# Designing a nanobody against a HlyU family regulator

The target was a HlyU family transcriptional regulator from Reinekea sp., or possibly one domain of it.

Target sequence: MFGWLTKMKTKTPKMPVYEWTEYKGYRICAAPTAEGSQYRVGGIIEKDGEILRSHTFIRADVMPSATEASAISLSKARLMVDQLGDRVFSE

Starting nanobody, numbered sequentially rather than by an antibody scheme: EVQLQASGGGLVQAGGSLRLSCAASGSTSKPIVMAWYRQSPGKERELVAKSFPEVTSYADSVKGRFTISNDAAKNTVDLQMNSLKPEDTAVYYCNALYLLKDDSDGKLKSVWGQGTQVTVSS

This is the structural model for those sequences.
Amino acid sequence: MFGWLTKMKTKTPKMPVYEWTEYKGYRICAAPTAEGSQYRVGGIIEKDGEILRSHTFIRADVMPSATEASAISLSKARLMVDQLGDRVFSE
Amino acid sequence: EVQLQASGGGLVQAGGSLRLSCAASGSTSKPIVMAWYRQSPGKERELVAKSFPEVTSYADSVKGRFTISNDAAKNTVDLQMNSLKPEDTAVYYCNALYLLKDDSDGKLKSVWGQGTQVTVSS
């Protein structure tokens, strides 16, 4: 009786910040980076095609929570898609 | 002076498996992103798999067959390649992206390893 219930008592907190979201034919993901007790804004923008196109961005912004950093990261990713489109993959 | 060392390439028959490893050496901070690319003669280098903390992505042509993973004990990024096809024949390169400390806003330094040849015979 005990064995099957013990796994339900220790749930690890989830970080939904690392989920892919579709946006205007791209997919974007918040990927904030832990720096001590703060989180640096950053993320990924991708587009499928004949080859996978992928762009990683990092910003100077740091936030005290991963949730807050993720919201800002997604907002910046959406803005980059809106302003640049496929040019986001140009280097 | 970060250096990336890729290993594990070779000749394998179609349907076979190989495991590539990429080790970073030198006095550095940890990379933000590790990735594997491949290039066939006369073609553009293409992204195969990309690994971030808690996030991975794959080219459609390798989904379900290849798995990128970080091995913290070995400090490597590995690419497990299963169900290999002749179309997977290429030079495979590992790549790491580092945050530049002098200018952190949008600036990443890209470091490349030497390629390792993977040849899949039919």

Every structure and binding outcome here was predicted by computation, not measured.

## Trial 1: V33I and S104A

Predicted binding was greatly reduced by V33I with S104A, so the starting nanobody remained the working design. V33, in the binder's CDR1 loop, had rested against target T56, while S104 in CDR3 only grazed target R59 and A60. The variant could not be placed reliably on the target, leaving no new contacts to inspect. Isoleucine's extra carbon may have crowded target T56, but either mutation could have been responsible.

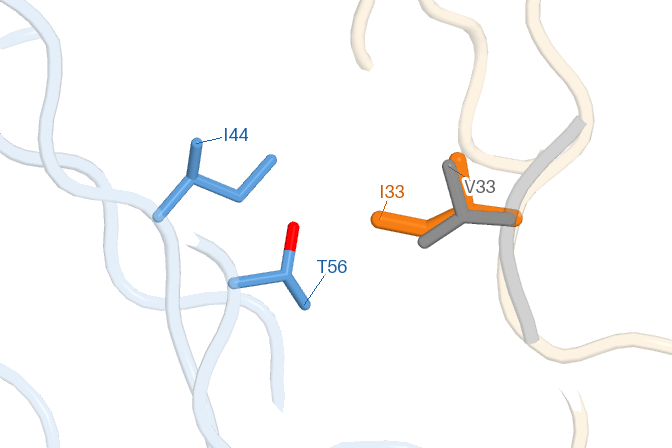
V33I beside target I44 and T56, with the old side chain in gray, the new one in orange and target residues in blue. Only one of the repeated predictions is pictured each time, with dashes for its possible hydrogen bonds; the discussion ignores those that don't recur across predictions.

## Trial 2: F52Y and G106N

Together, F52Y and G106N left predicted binding essentially unchanged, and neither was kept. In CDR2, F52 had touched target I44, and tyrosine also reached target A31 and T56. In CDR3, G106 had formed a backbone-to-backbone hydrogen bond with target I58, whereas asparagine leaned on target A60. Broader packing may have offset the lost bond, or both changes may have mattered little.

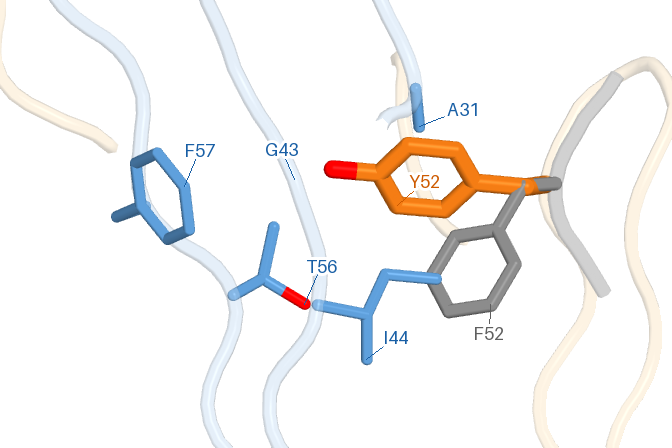
F52Y among target A31, G43, I44, T56 and F57.

## Trial 3: L108F

With L108F, predicted affinity stayed about the same, and leucine was retained. L108 in CDR3 had spanned target T56 and I58, but phenylalanine packed against only the latter. Elsewhere, binder L99 lost target R40, while binder S57 and D60 gained contacts with target W20 and D48, respectively. The position seemed to tolerate a larger hydrophobic group without profiting from it.

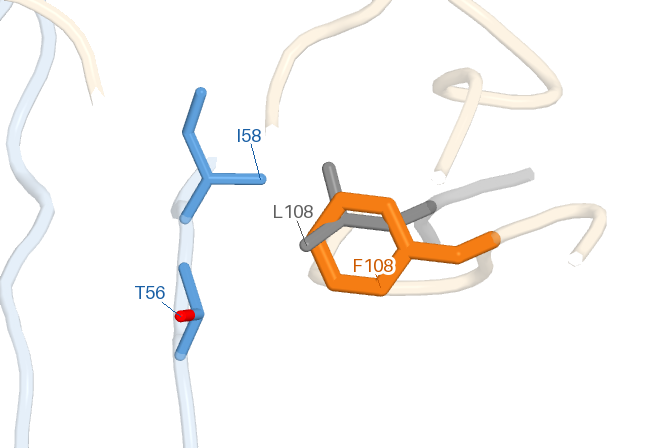
L108F next to target T56 and I58.

## Trial 4: F52Y and V55R

Pairing F52Y with V55R gave far lower predicted affinity, and both were discarded. In CDR2, F52 had contacted target I44, and V55 had nestled against target Y18, W20 and C29. No dependable bound structure emerged for the variant. Since F52Y had been tolerated in trial 2, suspicion fell on the long, charged arginine, a poor chemical match for that hydrophobic patch, though it was never tested alone.

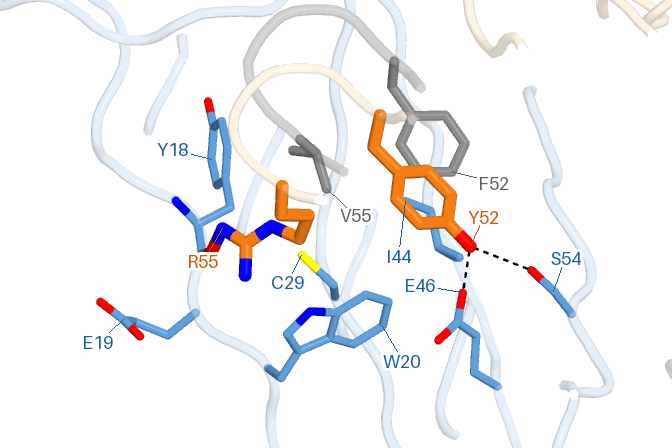
V55R and F52Y with target residues including Y18, W20, C29 and I44.

## Trial 5: K50S and S104A

The combination of K50S and S104A sharply reduced predicted binding and was dropped. K50 in CDR2 had hydrogen-bonded to target S54 and T56, while S104 only skimmed target R59 and A60. The variant's placement was uncertain. Serine was plausibly too short to replace lysine's bonds, but S104A had also featured in trial 1 and could not be cleared of blame.

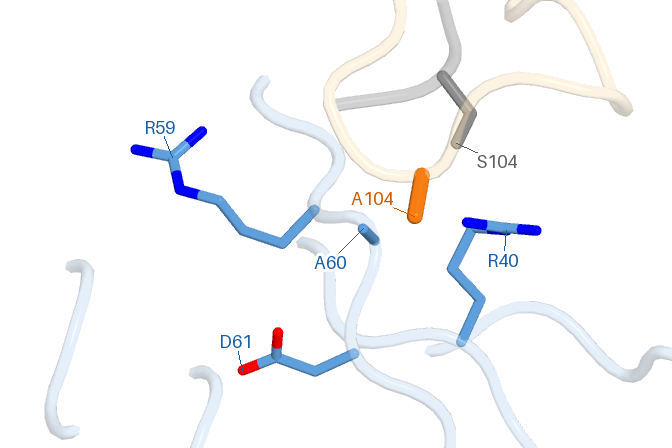
S104A near target R40, R59, A60 and D61, with the variant laid onto the earlier design's pose.

## Trial 6: S57E

S57E alone made predicted affinity much lower, so serine stayed. This CDR2 residue had formed a hydrogen bond with target E46, and without it the modelling found no convincing complex. A serine hydroxyl can donate a hydrogen bond to a carboxylate. Glutamate probably removed that donor and brought two negative charges together.

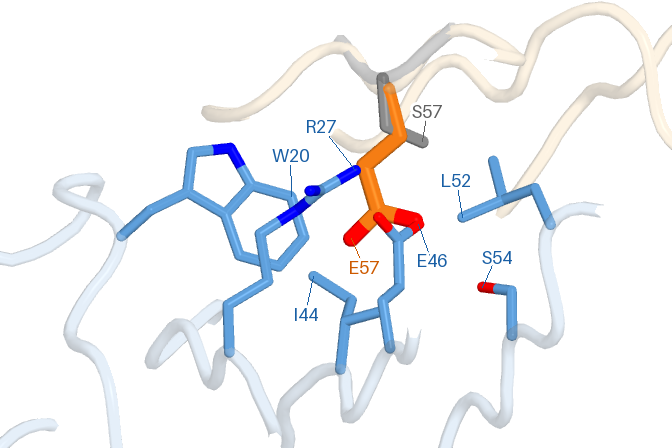
S57E overlaid on the earlier design's pose, with target residues including W20, R27 and E46.

## Trial 7: S29L and L97E

Predicted binding improved with S29L and L97E, and both entered the working design. Position 29 in CDR1 had no lasting target contact before or after, and position 97 in CDR3 merely brushed target T56 in both forms. Elsewhere, binder F52 gained packing against target I58, and binder S57 against target W20. The effect may have been indirect, since the mutated residues' own contacts did not explain it.

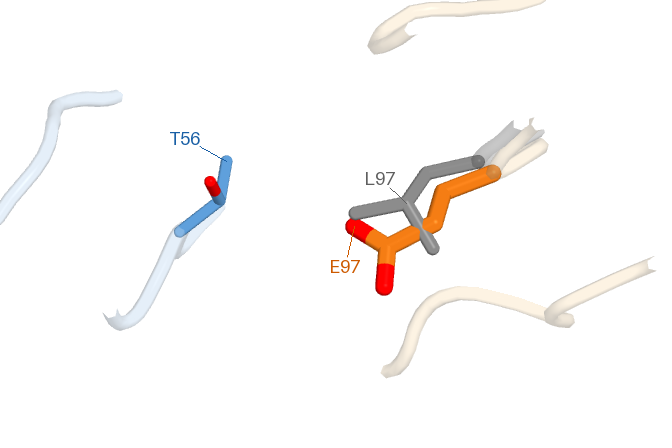
L97E near target T56.

## Trial 8: I32L

I32L made no appreciable difference to predicted binding and was set aside. Both side chains at this CDR1 position lay against target I58, as might be expected of similarly sized hydrophobic residues. Binder P53 picked up target T33 while binder F52 lost target I58, apparently an even trade.

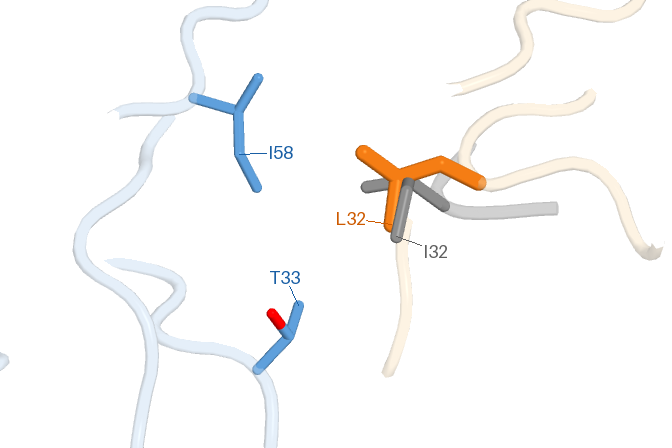
I32L alongside target T33 and I58.

## Trial 9: K50L and A59W

Introducing K50L and A59W lowered predicted affinity drastically, and the working design stood. K50 had bonded to target S54 and T56, and A59, also in CDR2, had lightly touched target L52. The variant had no trustworthy binding orientation. Leucine's side chain cannot make lysine's hydrogen bonds, a likely problem shared with trial 5, although the bulky tryptophan could also have interfered.

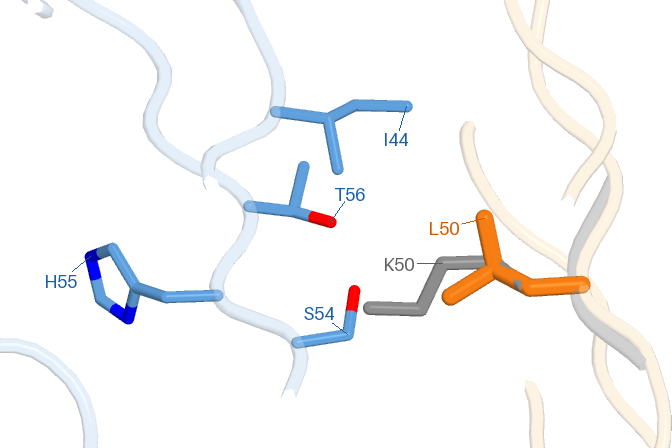
K50L superimposed on the earlier design's pose, beside target I44, S54, H55 and T56.

## Trial 10: I32L and G106F

I32L returned alongside G106F, and predicted affinity was higher. Both were carried forward. L32 preserved the contact with target I58. G106 by now only grazed that residue, but phenylalanine spread across target R40, I58, R59 and A60. Binder P53 and A59 also gained packing with target T33 and L52, respectively, and binder Y58 gained a backbone hydrogen bond to target R27.

An aromatic ring can cover both hydrophobic side chains and the carbon stems of arginines. Because I32L alone had been neutral on the same working design, G106F probably drove the gain.

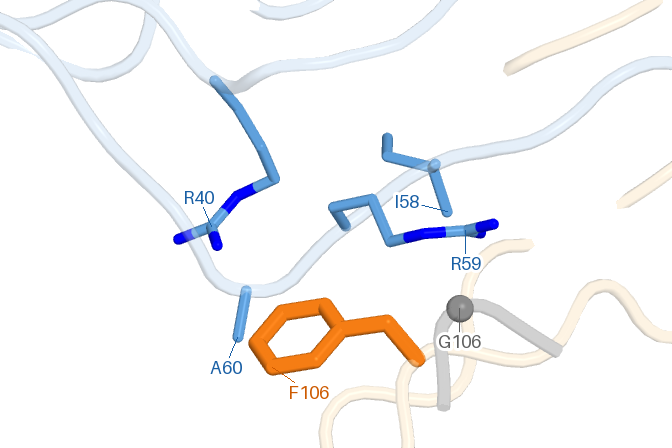
G106F with target R40, I58, R59 and A60.

## Trial 11: A59S and F106P

A59S plus F106P reduced predicted binding, and neither was adopted. Serine maintained alanine's contact with target L52. Proline still met target I58, R59 and A60 but no longer reached R40, and binder P53 lost target T33. Removing the aromatic ring looked the likelier cause, though this trial could not separate the mutations.

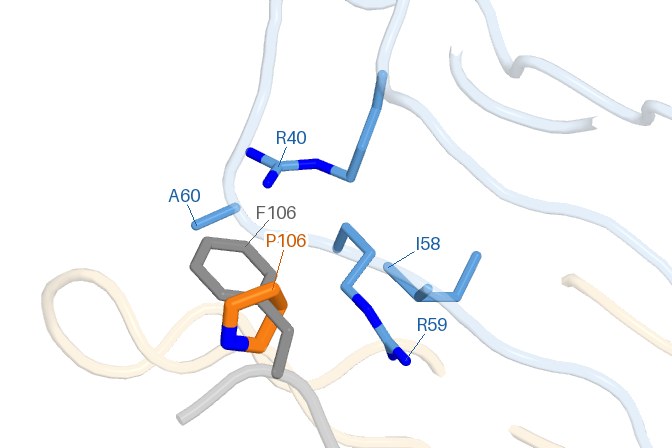
F106P beside target R40, I58, R59 and A60.

## Trial 12: S57N and F106L

After S57N and F106L, predicted affinity was far lower, so both were rejected. Asparagine kept serine's packing with target W20 and its hydrogen bond to target E46. Leucine held on to target R40 but gave up I58, R59 and A60. Among other shifts, binder V55 lost target W20. Poorer coverage at position 106, a CDR2 loop displaced by the larger asparagine, or both could have accounted for the drop.

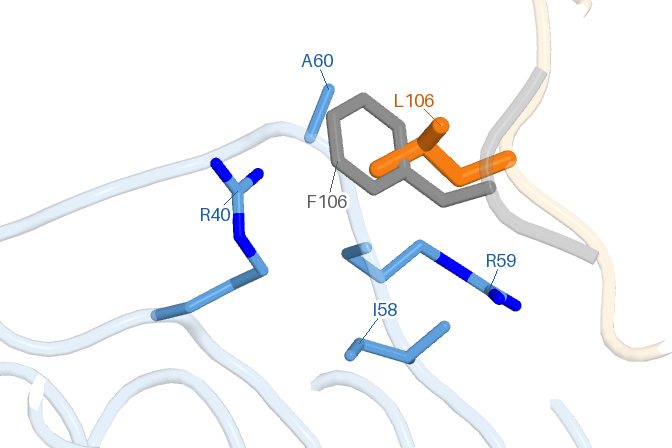
F106L near target R40, I58, R59 and A60.

## Trial 13: Y58H and L108N

Y58H and L108N gave lower predicted affinity and were not retained. In CDR2, histidine preserved tyrosine's backbone hydrogen bond to target R27. In CDR3, leucine's packing against target T56 dwindled to a glancing touch with asparagine. That suggested a cost to making position 108 polar, without ruling out a contribution from Y58H.

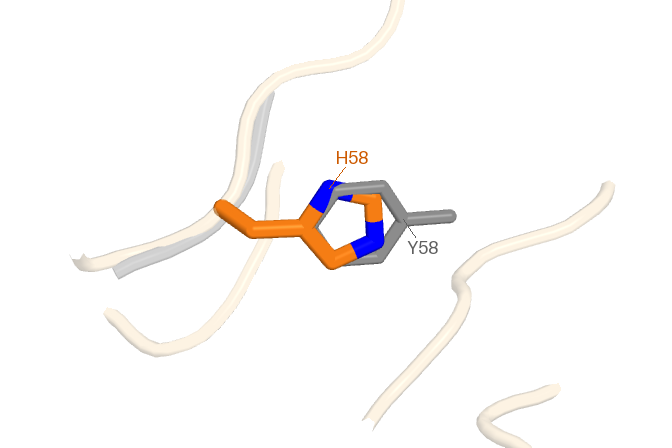
Y58H, with no target residue close enough to be drawn.

## Trial 14: L32F and F106Y

Combining L32F with F106Y reduced predicted binding, leaving the working design as it was. F32 kept target I58 and added target T33, while Y106 touched target R40, I58, R59 and A60 just as phenylalanine had. The contacts offered no clear explanation. Extra bulk at position 32 or a partly buried hydroxyl at 106 may have carried a penalty.

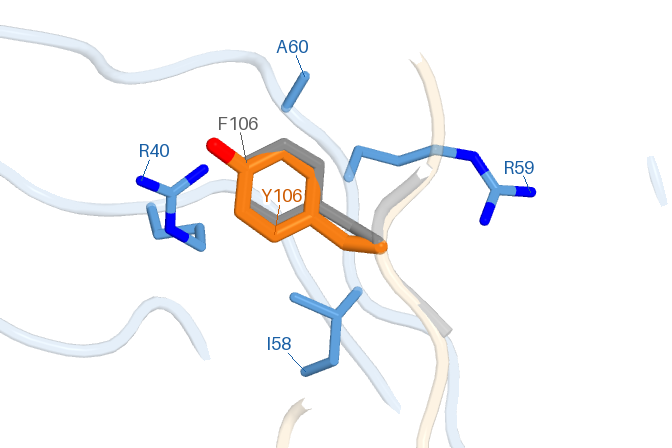
F106Y alongside target R40, I58, R59 and A60.

## Trial 15: F106P

On its own, F106P lowered predicted affinity, and phenylalanine remained. Proline again kept target I58, R59 and A60 while missing R40. Farther away, binder framework residue D60 lost a salt bridge with target R27 and its contacts with target D48. Proline was therefore unfavorable even without A59S, perhaps through its shorter reach or its constraint on the CDR3 backbone.

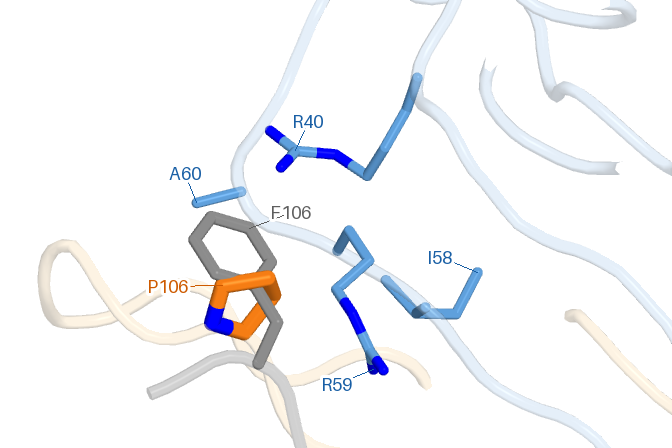
F106P with target R40, I58, R59 and A60.

## Trial 16: L108H

L108H greatly reduced predicted binding and was discarded. Where leucine had sat against target T56, histidine hardly made contact, and nearby binder F106 lost target A60. With phenylalanine tolerated in trial 3 and asparagine implicated in trial 13, position 108 appeared to need a hydrophobic side chain, possibly in part to support F106.

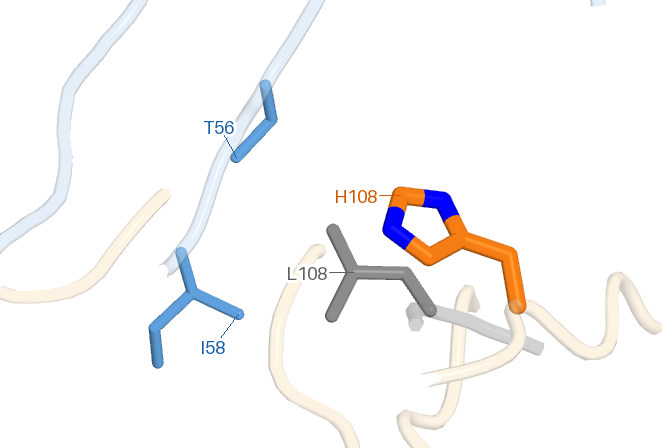
L108H next to target T56 and I58.

## Trial 17: P53N

With P53N, predicted binding improved, and the mutation joined the working design. The CDR2 proline had simply rested on target T33. Asparagine kept that packing and added hydrogen bonds to target T33 and the backbone of target A31 and P32. Other contacts shifted both ways: binder L108 regained target I58, for example, while binder Y58 lost its bond to target R27. The gain probably came from an amide satisfying polar groups that proline's side chain could not.

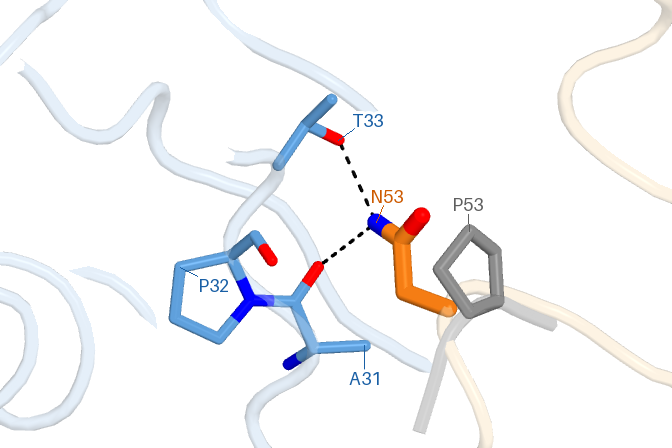
P53N beside target A31, P32 and T33.

## Trial 18: T28S

T28S left predicted binding effectively unchanged and was not kept. Neither threonine nor serine at this CDR1 position made persistent contact with the target, so removing a methyl group presumably had little to disturb.

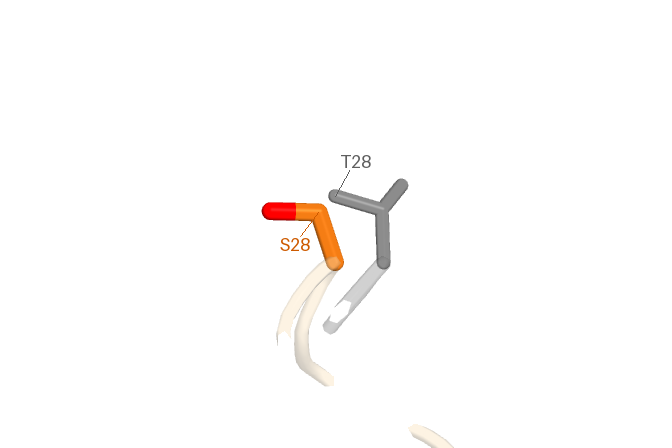
T28S, with no target residue near enough to show.

## The resulting design

The best design came from trial 17 and carried S29L, I32L, P53N, L97E and G106F. Its predicted affinity was far higher than the starting nanobody's, and its interface was modelled with confidence.

Final sequence: EVQLQASGGGLVQAGGSLRLSCAASGSTLKPLVMAWYRQSPGKERELVAKSFNEVTSYADSVKGRFTISNDAAKNTVDLQMNSLKPEDTAVYYCNAEYLLKDDSDFKLKSVWGQGTQVTVSS

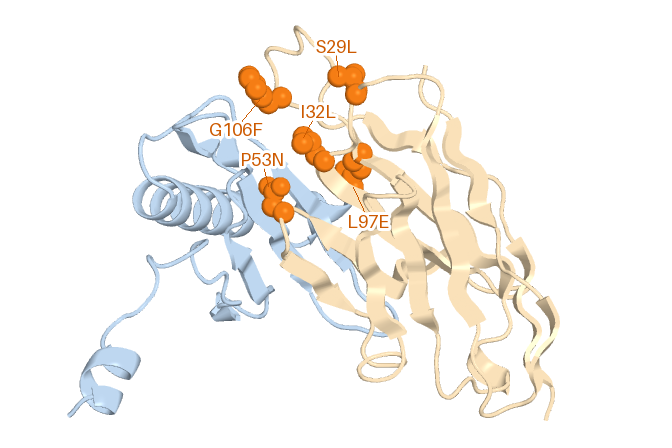
The whole final complex, with the target in pale blue, the binder in pale orange and side chains that differ from the start as orange spheres.

## What this target wants from a binder

In CDR3, the predictions favored hydrophobic coverage around target I58. Phenylalanine at binder position 106 spanned target R40, I58, R59 and A60, and variants carrying proline, leucine or tyrosine there all fared worse, though only proline was tested alone. Position 108 suited leucine or phenylalanine. Binder L99, together with CDR1 residues L32 and V33, completed the packing over target T56 and I58.

In CDR2, they favored a mix of nonpolar packing and well-placed hydrogen bonds. Binder F52 lay against target I44, and the compact V55 against target Y18, W20 and C29. Around them, binder K50 bonded to target S54 and T56, binder N53 to the target's A31–T33 stretch, and the small binder S57 to target E46.

The clearest things to avoid in the predictions were a negative charge at binder position 57, proline at 106 and histidine at 108. Replacing K50, putting arginine at 55 and introducing S104A also accompanied large losses in predicted binding, but always alongside another mutation, so those warnings were less certain.